# Substitutions in a minibinder against a phospholipase D-like protein

The starting design was a 66-residue minibinder that laid two helices against a phospholipase D-like domain-containing protein from Chloroflexota. All structures and outcomes described here were computed predictions, untested by experiment.

Target sequence: MSNRRITSHARGGSVQLTNCLHSLFALELLSPSPEIYLISPWISNVPLMNNRFGQFRILVGDTEEGELRLATVLSILADRGSKVRIIYRPHPQTEEFLSVLPSTIEYRKSMTLHAKGLITKHCYLRGSMNFTYSGVNLNDEEIELTTNLTDVSYALIEAQQRWEGLAQ

Starting design: MKSKPSELDEFFKRMDKINEIMEKLEDKVESSGNKEEKEKYIKKIEKLRKKRFKYLKKFVEKQKKQ

The predicted pose of the binder on its target:
């Protein structure tokens, strides 16, 4: 059983959570999942990966960005064949984030959404965290990373069912 | 796709260690007082980036063979 519990603490977040996100997205960048579900009531274009010294150049190629932000990483994954699907609750900040995404990334709104998670073929990250600066860096959060592939498969099926239920 | 639970858990654990070292090197670049010192740590970052990529690639290739 491969579950990791990650606690993020106020005033800078958890190094453990930040490293978890780095590792998760580094793996996706090299081995993109066929489907990626990002489910969060609030989303902003948070910095994910420090690239000021080219730390991720091999994975993302040359870029002018010193920080690889969520929109940039998702855009690269979509370009590499991932079906990126975002489920969100309407909020001006989230709509601003969505406005900078390429048209190949699909998103659907849910007026009552409370669920939070990031699901790939490799893992399921769930817990109390929104994908905002505060959720990643400032709030006290309790996050579970699940790598058990049976559990990940169930999470993907559930995410797909939620997605289809929001069809426009 | 299925992978062994211990392999993916080991992947995250090993990546955690590499990323912690990377963060310390980043801090040293930011705190360096001169160009030569900064260049020294940047070169260490470049070497660690290659090590991380080699490990990541090896893990992905192993997953494809299963």
């Amino acid at each position: 059983m491969s579950n990791r519990r990650i606690t993020s603490h106020a005033r800078g977040g958890s190094v453990q959570l930040t490293n978890c996100l780095h590792s998760l997205f580094a793996l996706e960048l090299l081995s993109p999942s066929p489907e990626i579900y990002l489910i969060s009531p609030w989303i902003s274009n948070v910095p994910l990966m420090n690239n000021r010294f080219g730390q991720f150049r091999i994975l993302v190629g040359d870029t002018e960005e010193g920080e690889l932000r969520l929109a940039t990483v998702l855009s690269i994954l979509a370009d590499r064949g991932s079906k990126v699907r975002i489920i969100y609750r309407p909020h001006p900040q989230t709509e601003e984030f969505l406005s900078v995404l390429p048209s190949t990334i699909e998103y659907r709104k849910s007026m009552t959404l409370h669920a939070k998670g990031l699901i790939t073929k490799h893992c399921y990250l769930r817990g109390s965290m929104n994908f905002t600066y505060s959720g990643v860096n400032l709030n006290d959060e309790e996050i579970e990373l699940t790598t058990n592939l049976t559990d990940v498969s169930y999470a993907l099926i559930e995410a797909q069912q939620r997605w289809e239920g929001l069809a426009q | 796709m299925k992978s062994k639970p211990s392999e993916l858990d080991e992947f995250f654990k090993r990546m955690d260690k590499i990323n912690e070292i990377m963060e310390k090197l980043e801090d040293k670049v930011e705190s360096s007082g001169n160009k030569e010192e900064k260049e020294k740590y940047i070169k260490k970052i470049e070497k660690l980036r290659k090590k991380r990529f080699k490990y990541l690639k090896k893990f992905v290739e192993k997953q494809k063979k299963q």

Along binder helix 1, L8, F11, F12 and M15 covered a target surface that included S23, L24, L27, H122, L145 and T147. Further on, binder E26 hydrogen-bonded to target N50 and Q55, while binder V29, I42 and I45 gathered around target F53. From helix 2, binder F53, L56, F59 and V60 met a hydrophobic patch around target L27, L30 and L59.

## 1. L8V

Binder L8 rested against target H122 and T147. Shortening it to valine left predicted affinity about the same, and the starting design remained the incumbent. Valine kept both contacts, suggesting that a smaller hydrophobic side chain sufficed.

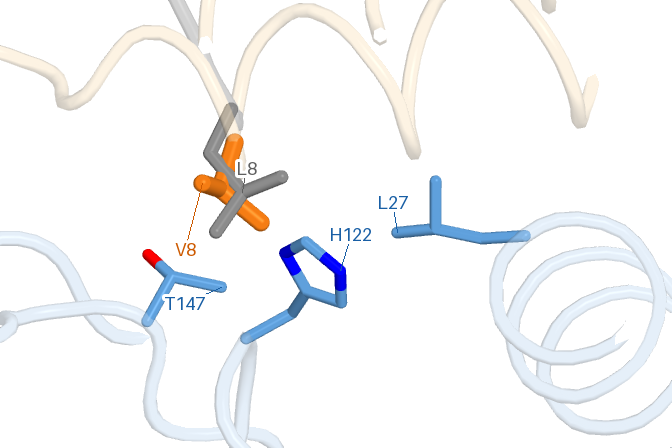
L8V beside target L27, H122 and T147, with the old side chain in gray, the new one in orange and target residues in blue. Only one of the repeated predictions is pictured each time, with dashes for its possible hydrogen bonds; the text goes by what most predictions agree on, which may be fewer bonds.

## 2. F12L+M15R+F53V

Binder F12 lay against target S23, L24, L145 and T147, binder M15 against target S23, and binder F53 against target L30, I58 and L59. Replacing all three caused a large predicted loss, and the variant was dropped. It could not be placed reliably on the target. Removing two aromatic rings and adding a charge may have undermined hydrophobic packing, but the effects were not separated.

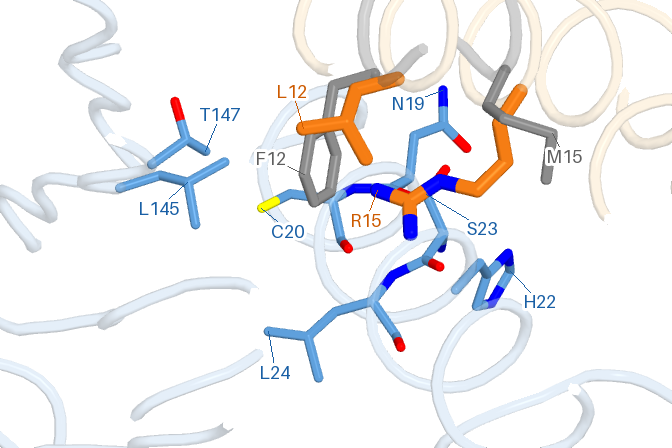
F12L and M15R, laid onto the earlier design's pose, near target S23, L24, L145 and T147.

## 3. F11S

The ring of binder F11 leaned on target L27. With serine in its place, predicted affinity decreased, so phenylalanine stayed. Serine made no consistent target contact, probably because it was too short and polar to cover the leucine.

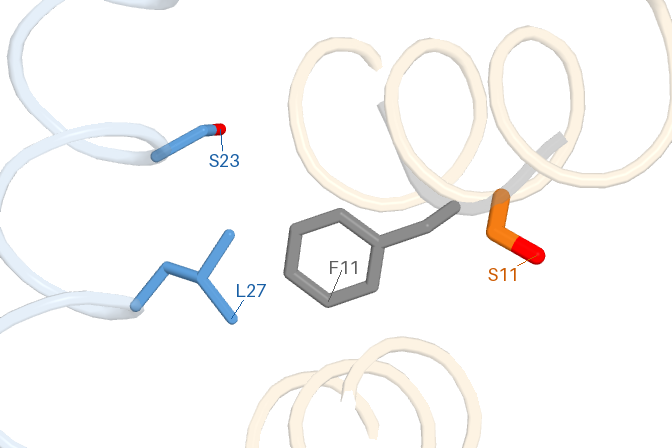
F11S with target S23 and L27.

## 4. E26F

Binder E26 hydrogen-bonded to target N50 and Q55 and lay against target F53. Phenylalanine here brought a large predicted loss and was not kept. No dependable binding pose emerged, plausibly because a bulky ring unable to form those hydrogen bonds fitted poorly beside the two amides.

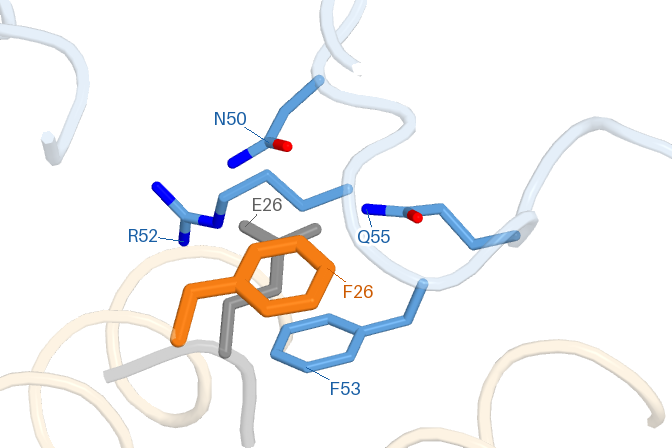
E26F among target N50, R52, F53 and Q55.

## 5. K50I

Binder K50, on helix 2, only grazed target I58. Predicted affinity was essentially unchanged with isoleucine, and the incumbent stood. The new side chain was equally peripheral, so its hydrophobic surface apparently went unused.

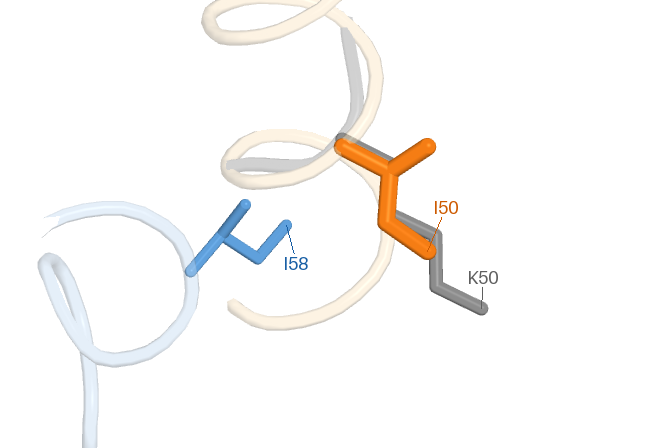
K50I next to target I58.

## 6. P5S

Near the start of helix 1, binder P5 made marginal contact with target S2. Serine increased predicted affinity, and this variant became the incumbent. Binder S5 hydrogen-bonded to the backbone of target T147 and L149 and sat against N148, while binder K4 and L8 both reached target L149. A small hydroxyl-bearing residue probably fastened the helix end to this loop in a way proline could not.

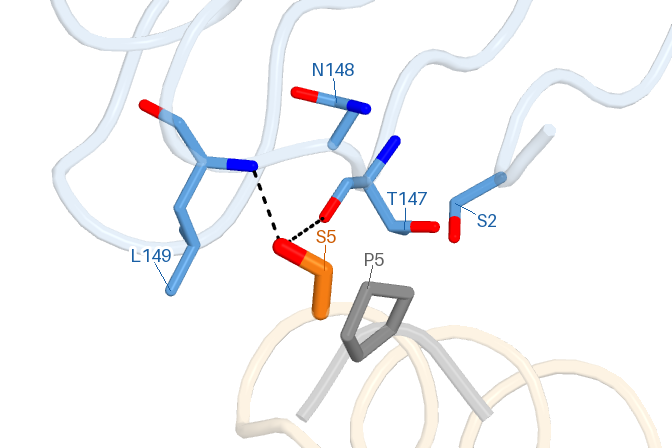
P5S with target S2, T147, N148 and L149.

## 7. E20R

Binder E20 lay at the fringe of the interface, just brushing target N19. Reversing its charge made little difference to predicted affinity, and glutamate was retained. Arginine only skimmed target V15, Q16 and N19, consistent with a position where charge mattered little.

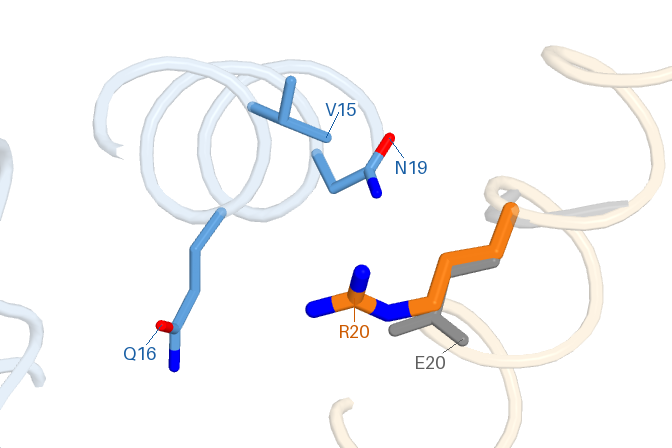
E20R near target V15, Q16 and N19.

## 8. S5N

Binder S5 hydrogen-bonded to the backbone of target T147 and L149 and touched N148. Exchanging it for asparagine gave a predicted loss, so serine stayed. Asparagine kept the N148 contact and the L149 bond but lacked the T147 bond, and binder L8 lost its packing against target L149. The larger amide seemed to match the loop's geometry less well.

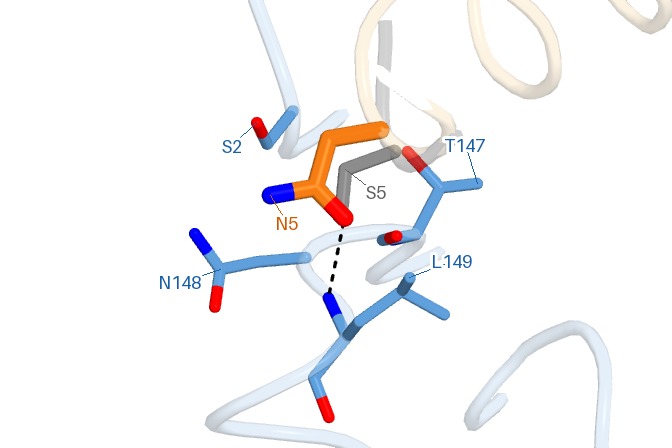
S5N with target S2, T147, N148 and L149.

## 9. K50W+L56S+V60E

On helix 2, binder K50 grazed target I58, binder L56 nestled among target A26, L27, L30 and L59, and binder V60 met target L30 and S31. Predicted affinity decreased sharply, and the variant was set aside. Tryptophan packed against target I58 and glutamate still met L30, but serine scarcely reached L30. Making the cover of a hydrophobic patch polar was a likely cause, although no substitution was tested alone.

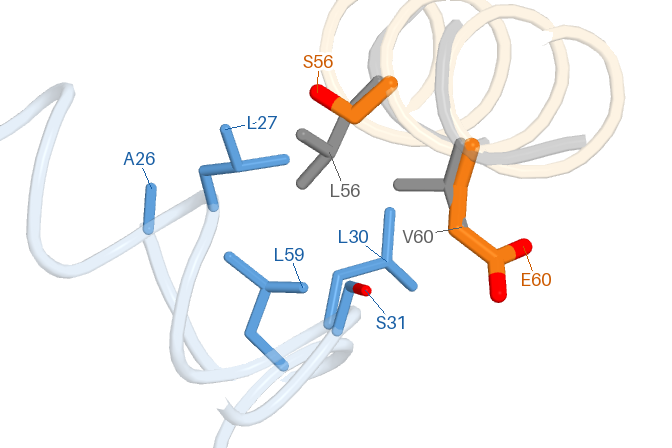
L56S and V60E facing target A26, L27, L30, S31 and L59.

## 10. E26L

In the incumbent, binder E26 still bonded to target N50 and Q55 and contacted target F53. Leucine produced a predicted loss and was not adopted. It preserved the contact with target F53 but neither hydrogen bond. Together with E26F, this suggested that nonpolar packing could not replace the carboxylate's bonds.

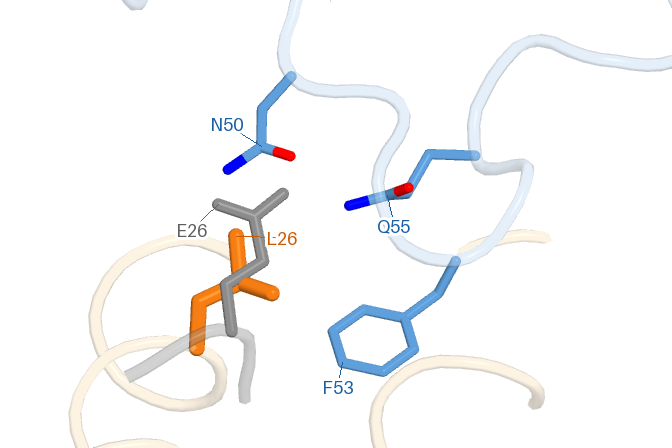
E26L beside target N50, F53 and Q55.

## 11. F11W

Binder F11, resting on target L27, was enlarged to tryptophan. A large predicted loss followed, leaving the incumbent in place. The indole touched target S23 and L27, but packing was lost between binder M15 and target S23, binder L8 and target L149, and binder S5 and target N148. Whereas serine had seemed too small here, tryptophan may have been bulky enough to shift helix 1.

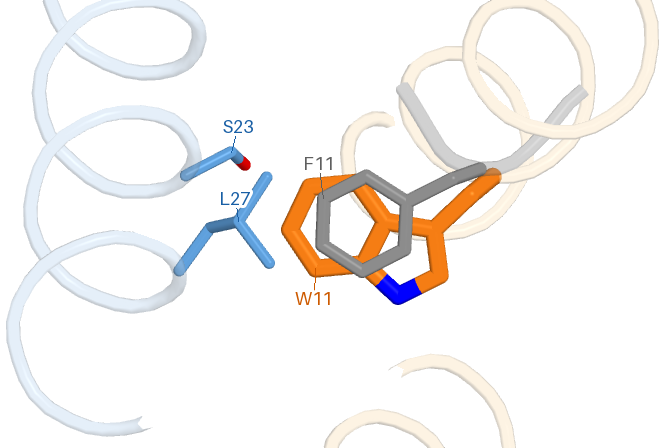
F11W with target S23 and L27.

## 12. D9S+F11L+V60A

Binder D9 lightly touched target S2, R4 and T147, binder F11 covered target L27, and binder V60 met target L30 and S31. The combination decreased predicted affinity greatly and was discarded. Neither serine nor leucine held a stable target contact, alanine hardly reached target L30, and binder S5 lost its bond to target L149. Reduced packing on both helices could account for this, though the individual shares were unresolved.

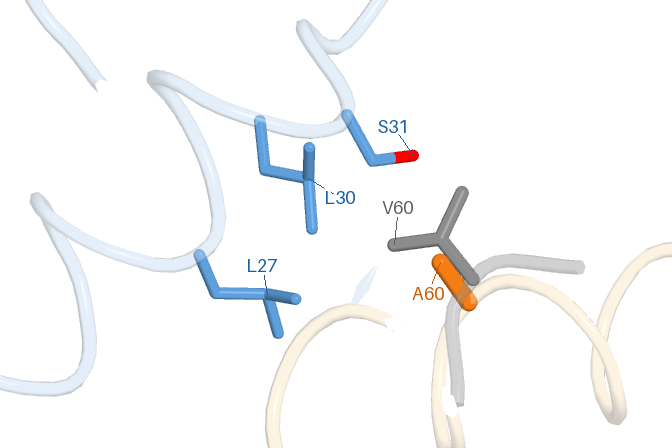
V60A near target L27, L30 and S31.

## 13. F59I

Late in helix 2, binder F59 lay against target L27. Predicted affinity held roughly level with isoleucine, which was not carried forward. The new residue had no lasting target contact. The ring was perhaps dispensable because binder F11 and L56 also covered that leucine.

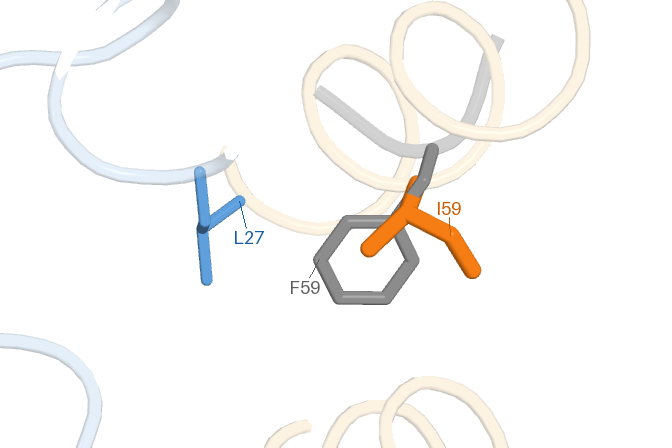
F59I beside target L27.

## 14. M15H

Binder M15 packed against target S23. Histidine brought neither a clear predicted gain nor a loss, so methionine remained. It kept the packing and added a hydrogen bond to target S23, whose benefit may have been offset by the cost of taking a polar ring out of water.

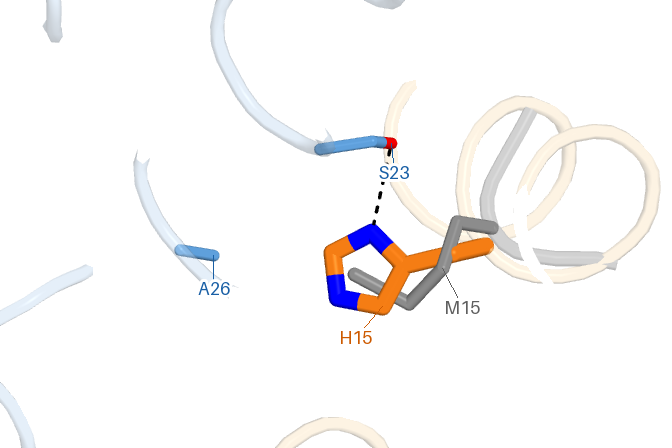
M15H with target S23 and A26.

## 15. S5V+M15A+E26L

Binder S5 bonded to the backbone of target T147 and L149, binder M15 touched target S23, and binder E26 bonded to target N50 and Q55. Substituting all three led to a large predicted loss, and the incumbent was kept. The variant had no well-defined pose. E26L alone had cost less, so removing the serine hydroxyl, the methionine packing or both probably added to the damage.

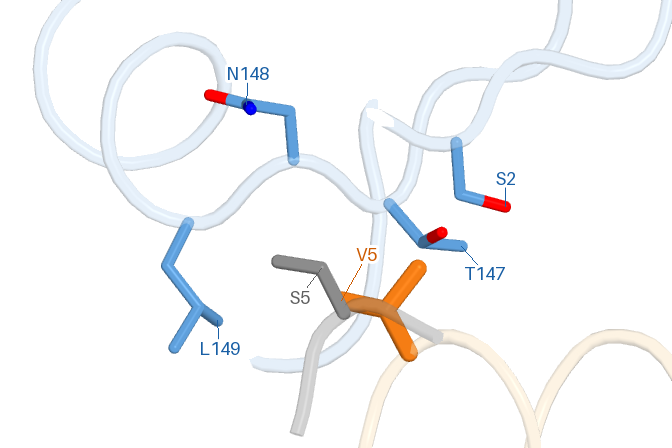
S5V with target S2, T147, N148 and L149.

## 16. D9A+F11Y+D16G

Binder D9 skirted target S2, R4 and T147, binder F11 leaned on target L27, and binder D16 formed a salt bridge with target R4. Predicted affinity increased, making this variant the incumbent. Tyrosine packed against target S23 and L27 and hydrogen-bonded to the S23 backbone. Glycine gave up the salt bridge, but its backbone bonded to target N19, which also gained a hydrogen bond from binder N19. Alanine stayed peripheral. The new bonds may have seated helix 1 better, but no single substitution could be credited.

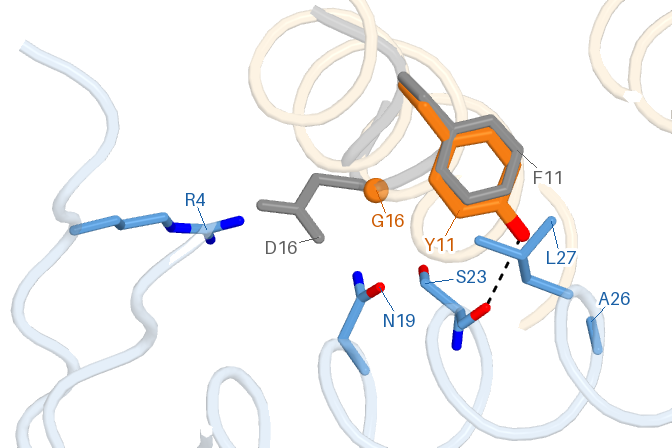
F11Y and D16G with target R4, N19, S23, A26 and L27.

## The final design and what the target favored

The best design overall carried P5S+D9A+F11Y+D16G. It showed a large predicted gain over the start and a confidently modelled interface.

Final design: MKSKSSELAEYFKRMGKINEIMEKLEDKVESSGNKEEKEKYIKKIEKLRKKRFKYLKKFVEKQKKQ

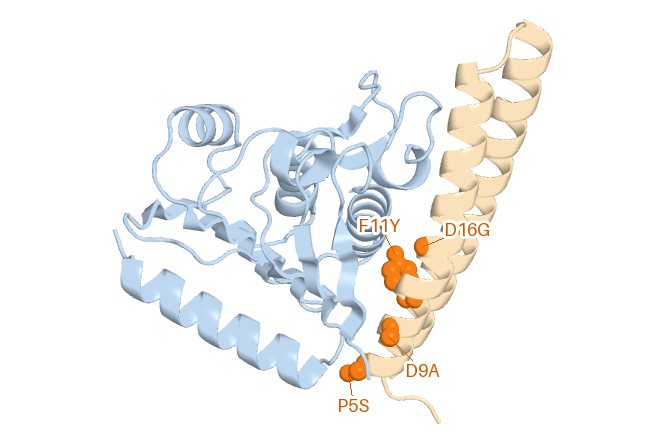
The whole final complex, with the target in pale blue, the binder in pale orange and side chains that differ from the start as orange spheres.

The predictions favored hydrophobic packing flanked by well-placed hydrogen bonds. Binder position 5 did best with serine, bonding to the backbone of target T147 and L149, and position 26 with glutamate, bonding to target N50 and Q55. Position 11 suited a single aromatic ring over target L27, with tyrosine appearing in the best design alongside small residues at 9 and 16. Large hydrophobic residues at binder positions 12, 53 and 56 appeared to carry much of the packing, though they were changed only in combinations. Binder V29, I42 and I45 around target F53 were never varied.

The predictions disfavored nonpolar residues at binder position 26, asparagine at 5, serine or tryptophan at 11, and combinations that made the main hydrophobic contacts smaller or more polar. The single substitutions tried at binder positions 8, 15, 20, 50 and 59 were tolerated but offered no clear predicted gain.